The binder covered a largely helical surface of its target, a PIN domain-containing protein from unclassified Candidatus Omnitrophota. This surface ran from a patch of leucine and isoleucine, past a pair of tyrosines, to a cluster of phenylalanines, with charged side chains along its edges.

Target sequence: MRKLFIDINMILDVALARESHLKSSQKILSHIETKKAVGYISAISCATIYYFIQKEGSHRKALSYIRDLLELLSVVEVNKKTFERAFELEAKDFEDNIQMACAEVCQADYIITRDPVDYKNSPIPAMSPAEYLATLIV

Starting binder, a 64-residue miniprotein: MSEDERLERALLEDLYRIMREVVESFGDEETEELLRRFEEAVENGDADEAFELFREFLREVGKR

The two are predicted to dock like this:
């Protein structure tokens, strides 16, 4: 079973109904729900998702979504060693270095992200939701 | 405390733990001040400010 580390923006696309990537991202979450893959997010992503959803909607909506995510995805702990590893990595934004470090810790097969070019230096290969789904056809 | 408030607090407490570990290992005056302001925002019940301070903290750490 494939282990997928989910970039925060994929989750936000679904949670906030951002139309540019919604279909592909929903299919990835459906595969995780039906046990065709195992999904992971970082503890920092979990908190950040809560924050953005409550700012756009309500505390109740955000908490309901986080409870659903916690039943669906496994959370990767973030600690001092995560930051030590993140300082060694070369993404454009430091937050992406943290994501790459977490993807290593959970031994993900892929990072699923809207923009794989941001992860071009990642030790864990990155793909878009559509690219991942294409690997399942055939 | 409602279940909603318990989950929000748990998220903030996890961020606080992360910030403390980072400050103890890699901190400087700026990150220490952001941690202090984060702690104050949580104590005042200002969750929005606390989350914003955490994001600023990550940006500050990334400047290293």
């Amino acid at each position: 079973m494939r282990k997928l580390f989910i970039d925060i923006n994929m989750i936000l696309d679904v949670a906030l109904a951002r139309e540019s990537h919604l279909k592909s991202s929903q299919k990835i979450l459906s595969h995780i729900e039906t046990k065709k893959a195992v999904g992971y997010i970082s503890a920092i992503s979990c908190a950040t998702i809560y924050y953005f959803i409550q700012k756009e909607g309500s505390h109740r909506k955000a908490l309901s979504y986080i409870r659903d995510l916690l039943e669906l995805l496994s959370v990767v702990e973030v600690n001092k060693k995560t930051f030590e590893r993140a300082f060694e990595l070369e993404a454009k934004d430091f937050e992406d270095n943290i994501q790459m470090a977490c993807a290593e810790v959970c031994q993900a097969d892929y990072i699923i992200t809207r923009d794989p070019v941001d992860y071009k230096n990642s030790p864990i290969p990155a793909m878009s939701p559509a690219e991942y789904l294409a690997t399942l056809i055939v | 405390m409602s279940e909603d408030e318990r989950l929000e607090r748990a998220l903030l407490e996890d961020l606080y733990r992360i910030m403390r570990e980072v400050v103890e290992s890699f901190g400087d005056e700026e990150t220490e001040e952001l941690l202090r302001r984060f702690e104050e925002a949580v104590e005042n019940g200002d969750a929005d400010e606390a989350f914003e301070l955490f994001r600023e903290f990550l940006r500050e750490v990334g400047k290293r």

All structures and outcomes here were computed, not measured.

The binder's first helix stretched from target L63 and R67 to target K80 and F87. Its third helix lay alongside, meeting target Y50, Y51, I44 and F83. Each trial modified the reference, meaning the best design so far, and substitutions were carried forward only if the variant surpassed it.

## Trial 1

Binder substitutions L7->G/R17->H/F54->M/L58->F came out far behind the starting design in the prediction. Binder L7 had rested against target L63 and I66, R17 had hydrogen-bonded to the backbone of target V78, and F54 and L58 had shared target I44. The variant could not be placed reliably, so no one substitution could be blamed.

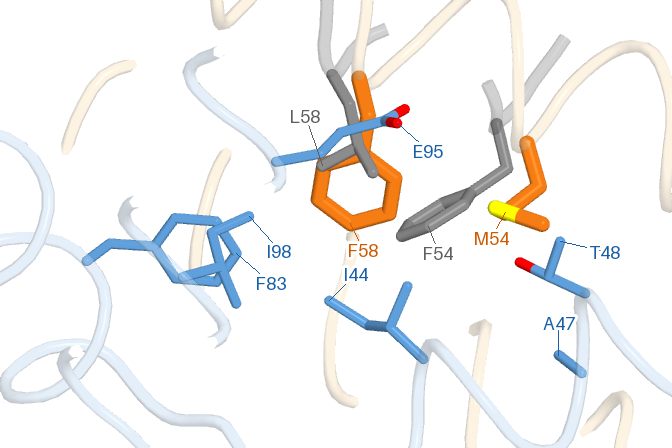
Binder L58->F and F54->M near target I44, F83 and E95, with old side chains gray, new ones orange and target residues blue. Here and below, any dashes link polar atoms that lie close in one sampled model; the discussion ignores those that don't recur across predictions.

## Trial 2

The predicted effect of D4->M, in the binder's first helix, was neutral, and the reference stood. Methionine kept the contact with target L63 but gave up the salt bridge to target R67. That ion pair probably contributed little, as is common where water competes for charges.

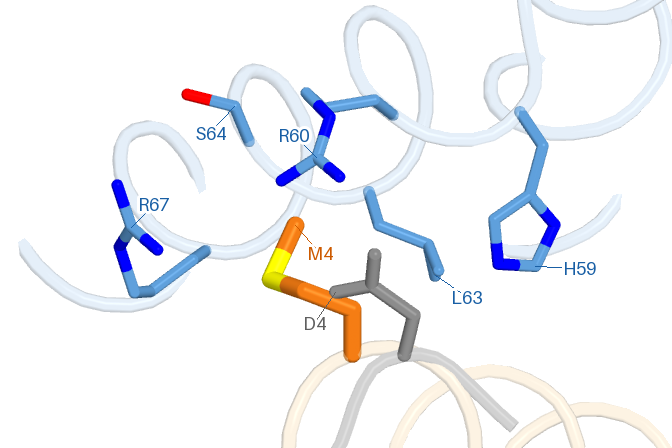
Binder D4->M beside target L63 and R67.

## Trial 3

R55->V, in the binder's third helix, was expected to reduce affinity sharply. Arginine had lain against target Y51 and F52, whereas valine reached only Y51. Shorter reach and valine's weaker preference for helices may both have mattered.

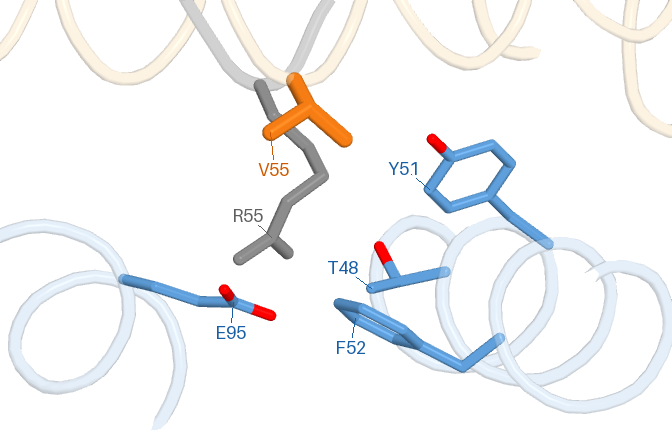
Binder R55->V beside target Y51 and F52.

## Trial 4

The binder carrying L7->R/D48->N/E52->L/F54->W was far inferior by the score. No dependable binding arrangement emerged. Arginine brought charge to a position facing target L63 and I66, while leucine could not reproduce binder E52's hydrogen bond to target Y51 or salt bridge to target K55. Both were plausible costs, but neither was isolated.

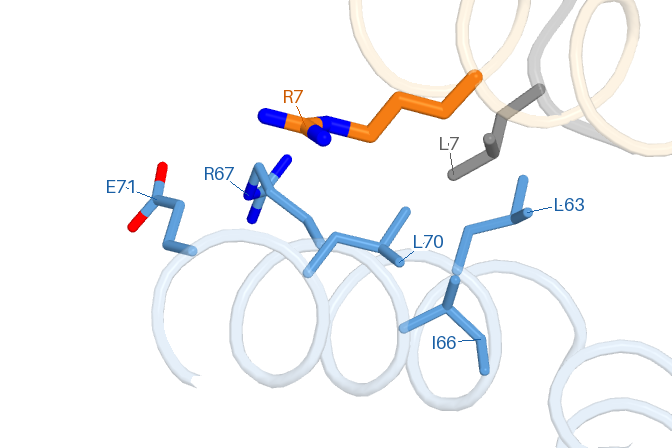
Binder L7->R near target L63, I66 and R67.

## Trial 5

For binder E21->S/V22->L/F26->W/R64->Q, the predicted effect was strongly negative. The larger L22 and W26 touched more of the target's phenylalanine cluster. However, binder position 21 lost its hydrogen bond to the backbone of target K80, loop residue 64 left target F87, and binder R17 lost its bond to target V78. Added nonpolar contact apparently did not offset these losses.

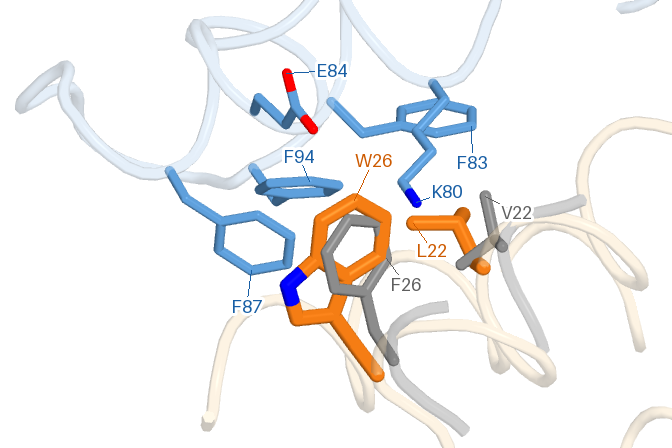
Binder F26->W and V22->L near target K80, F83, F87 and F94.

## Trial 6

Binder D14->Q/R17->E/V22->L/V61->F fell well behind in the prediction. Positions 14 and 22 kept similar contacts, but E17 made no bond to the backbone of target V78, and both F61 and the unchanged binder L58 lost target F83. The bulky ring at 61 may have displaced the third helix.

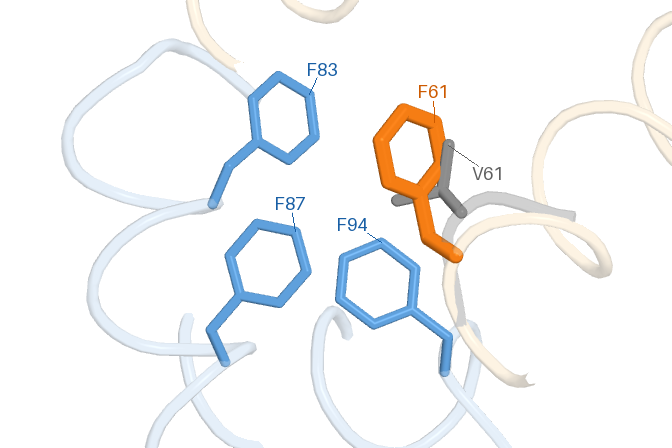
Binder V61->F near target F83, F87 and F94.

## Trial 7

With E21->T/D48->S/F51->Y/F54->W, the binder was inferior by the score. Both new aromatic residues kept their predecessors' partners. Hydrogen bonds to target Q54 and to the backbone at target V78 and K80 disappeared, as did binder L58's contact with target I44, suggesting a looser fit.

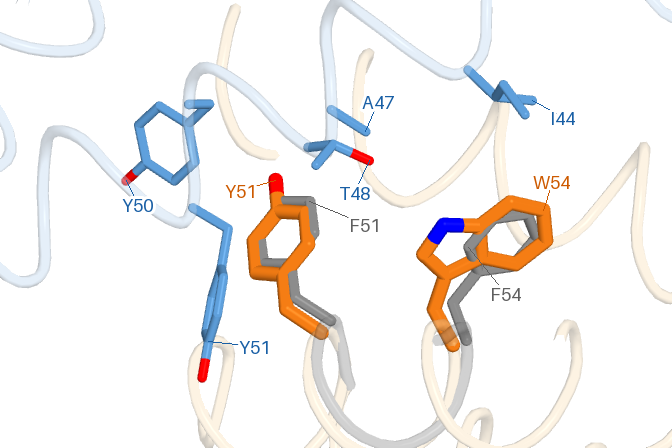
Binder F51->Y and F54->W near target I44, A47, Y50 and Y51.

## Trial 8

A large reduction in affinity was expected from L58->S, in the binder's third helix. Leucine had sat among target I44, F83 and E95, and with serine the binder's placement became uncertain. A small polar side chain probably left this mostly hydrophobic pocket unfilled.

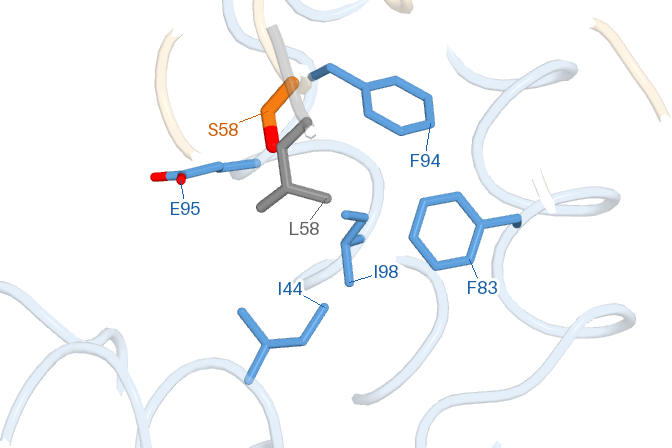
Binder L58->S near target I44, F83 and E95.

## Trial 9

L58->F, at the same binder position, came out far behind in the prediction. Phenylalanine retained leucine's partners and added target F94 and I98, so the contacts alone did not explain the result. Taken with serine, it suggested a pocket suited to a medium-sized aliphatic side chain.

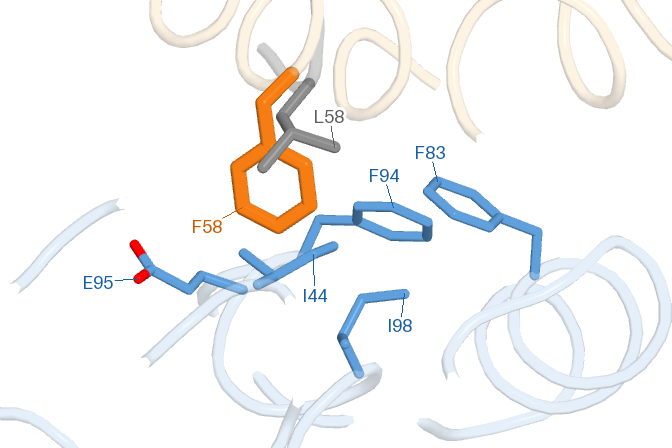
Binder L58->F among target I44, F83, F94, E95 and I98.

## Trial 10

The predicted effect of binder E8->L/F26->Y/E49->R/L58->I was negative. L8 gave up hydrogen bonds to target Y50 and H59 while gaining contact with target L63. Y26 hydrogen-bonded to target E84 but left target K80, and I58 met target F83 and I98 but no longer I44 or E95. Binder R49 made no lasting target contact, although nearby binder E52 lost its salt bridge to target K55. The cost could not be assigned to one change.

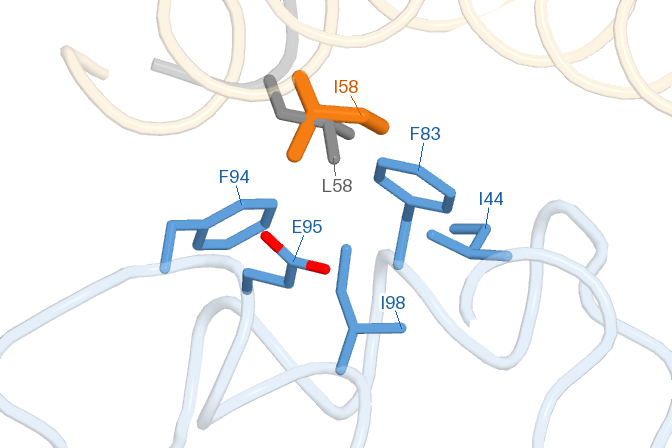
Binder L58->I near target I44, F83 and I98.

## Trial 11

Binder D4->S/L7->F/L15->I/E52->N proved far inferior by the score. The original residues had engaged target L63, I66, R67, A47, Y51 and K55. The modelled complex was too uncertain to show what became of those contacts.

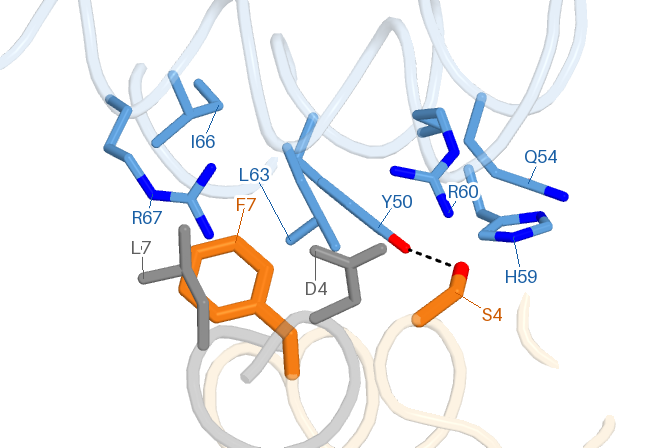
Binder L7->F and D4->S near target L63, I66 and R67.

## Trial 12

E21->H, in the binder's first helix, was expected to reduce affinity greatly. Glutamate had lain against target N79 and hydrogen-bonded to the backbone of target K80, while histidine yielded no trustworthy placement. A carboxylate suits the exposed backbone amides at the start of a helix, and histidine probably could not fill that role. Serine and threonine had also lost this bond in earlier combinations.

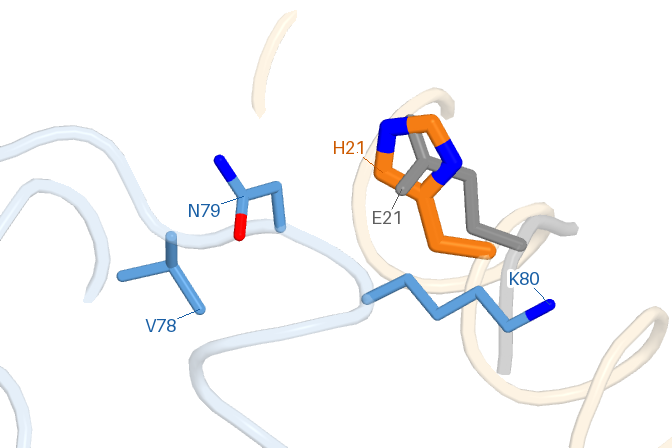
Binder E21->H beside target V78, N79 and K80.

## Trial 13

F57->W, in the binder's third helix, came out ahead in the prediction, and this variant became the reference. Phenylalanine had made no consistent target contact, but the larger indole reached target F83. Neighbouring binder L58 exchanged target I44 for F94. Fuller coverage of the phenylalanine cluster was a likely reason for the gain.

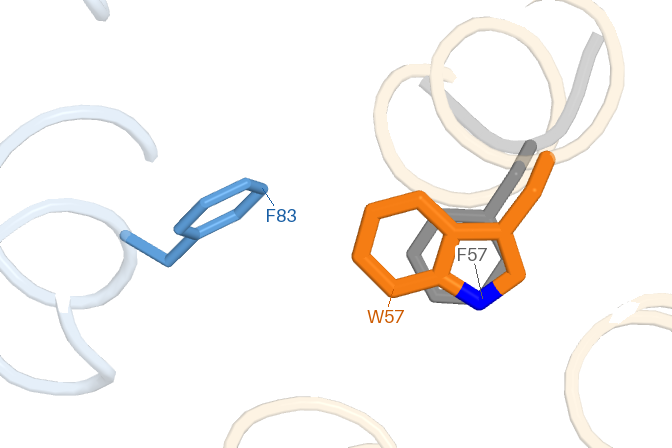
Binder F57->W beside target F83.

## Trial 14

Binder L58->I was about level with the new reference by the score and was not kept. Isoleucine held target F83 and E95 while trading target F94 for I44 and I98. The pocket appeared to tolerate different branching when size and hydrophobicity were preserved.

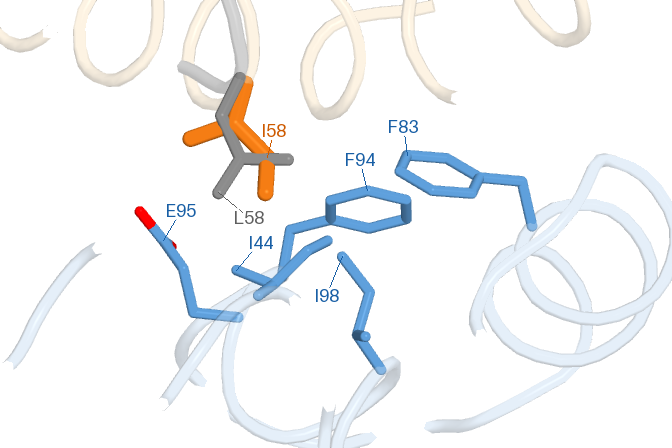
Binder L58->I among target I44, F83, F94, E95 and I98.

## Trial 15

E3->P, near the start of the binder's first helix, left predicted affinity essentially unchanged and was not retained. Both residues only grazed target R67, although binder R55 gained contact with target T48. Proline is often tolerated in a helix's first turn, which may explain the lack of a penalty.

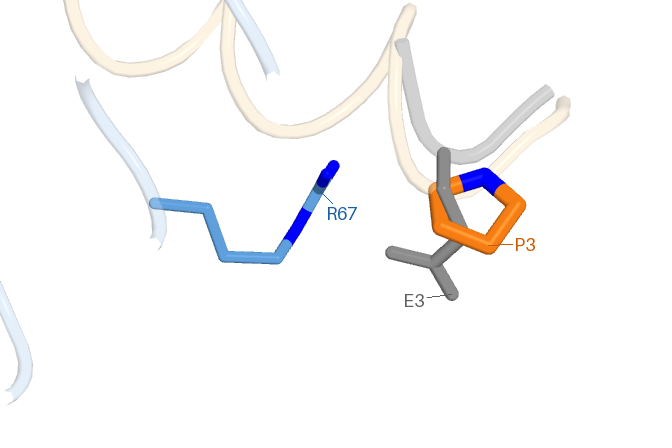
Binder E3->P near target R67.

## Trial 16

Binder E8->L/L15->A/F26->Y/L58->I was expected to enhance affinity and was carried forward. L8 lay against target Y50 and L63, without glutamate's hydrogen bonds. Y26 kept its packing against target K80, E84 and F87 and added a hydrogen bond to E84, as a hydroxyl group allows. A15 no longer reached target A47, and I58 touched only target I44. Elsewhere, binder S25 hydrogen-bonded to target K80, while binder L11 and F51 lost target Y50 and Y51, respectively.

Three of these substitutions had appeared in trial 10. Here they accompanied binder A15, W57 and the original E49, so context evidently mattered, and none could take sole credit.

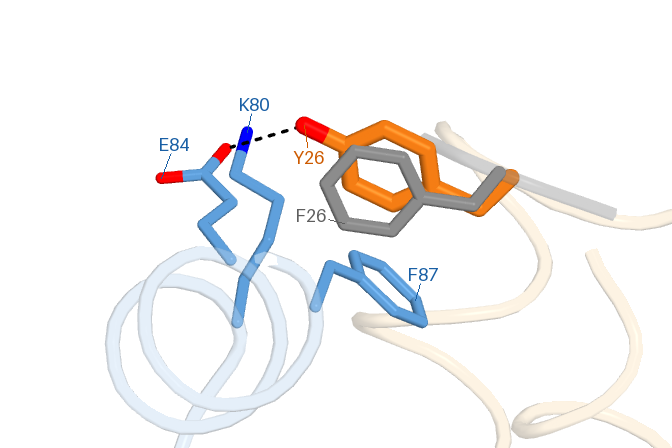
Binder F26->Y beside target K80, E84 and F87.

## The resulting design

The best design came from trial 16. It carried E8->L/L15->A/F26->Y/F57->W/L58->I, was superior to the start by the score, and had a confidently predicted interface.

Final binder sequence: MSEDERLLRALLEDAYRIMREVVESYGDEETEELLRRFEEAVENGDADEAFELFREWIREVGKR

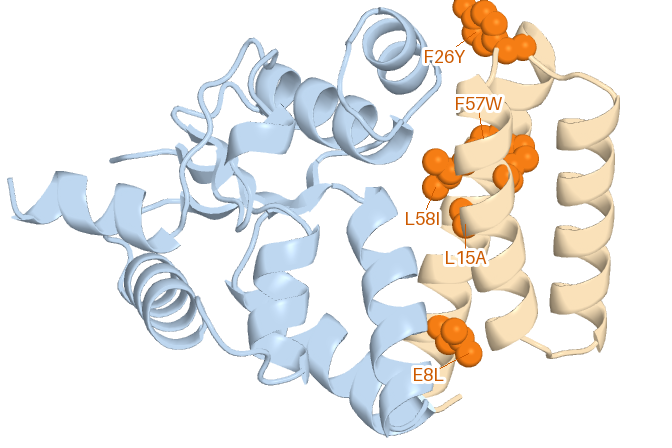
The final complex, with the target pale blue, the binder pale orange and side chains that differ from the start as orange spheres.

The predictions favored hydrophobic coverage of target I44, F83, F87 and F94, supplied by binder I18, V22, F54, V61, tryptophan at 57, and leucine or isoleucine at 58. Binder L7 and F51 extended that coverage to target L63 and Y50. Among polar residues, the predictions favored glutamate at binder position 21 for the backbone of target K80, and the long arginine at 55 for target Y51 and F52. Binder L8, A15 and Y26 were supported only in combination.

The clearest choices to avoid in the binder were serine or phenylalanine at 58, histidine at 21 and valine at 55. Combinations altering binder positions 7, 17, 22, 48, 52, 54 or 61 also fared poorly, without isolating a cause. Overall, the predictions favored side chains matched to their site in size and chemistry over those that simply touched more of the target.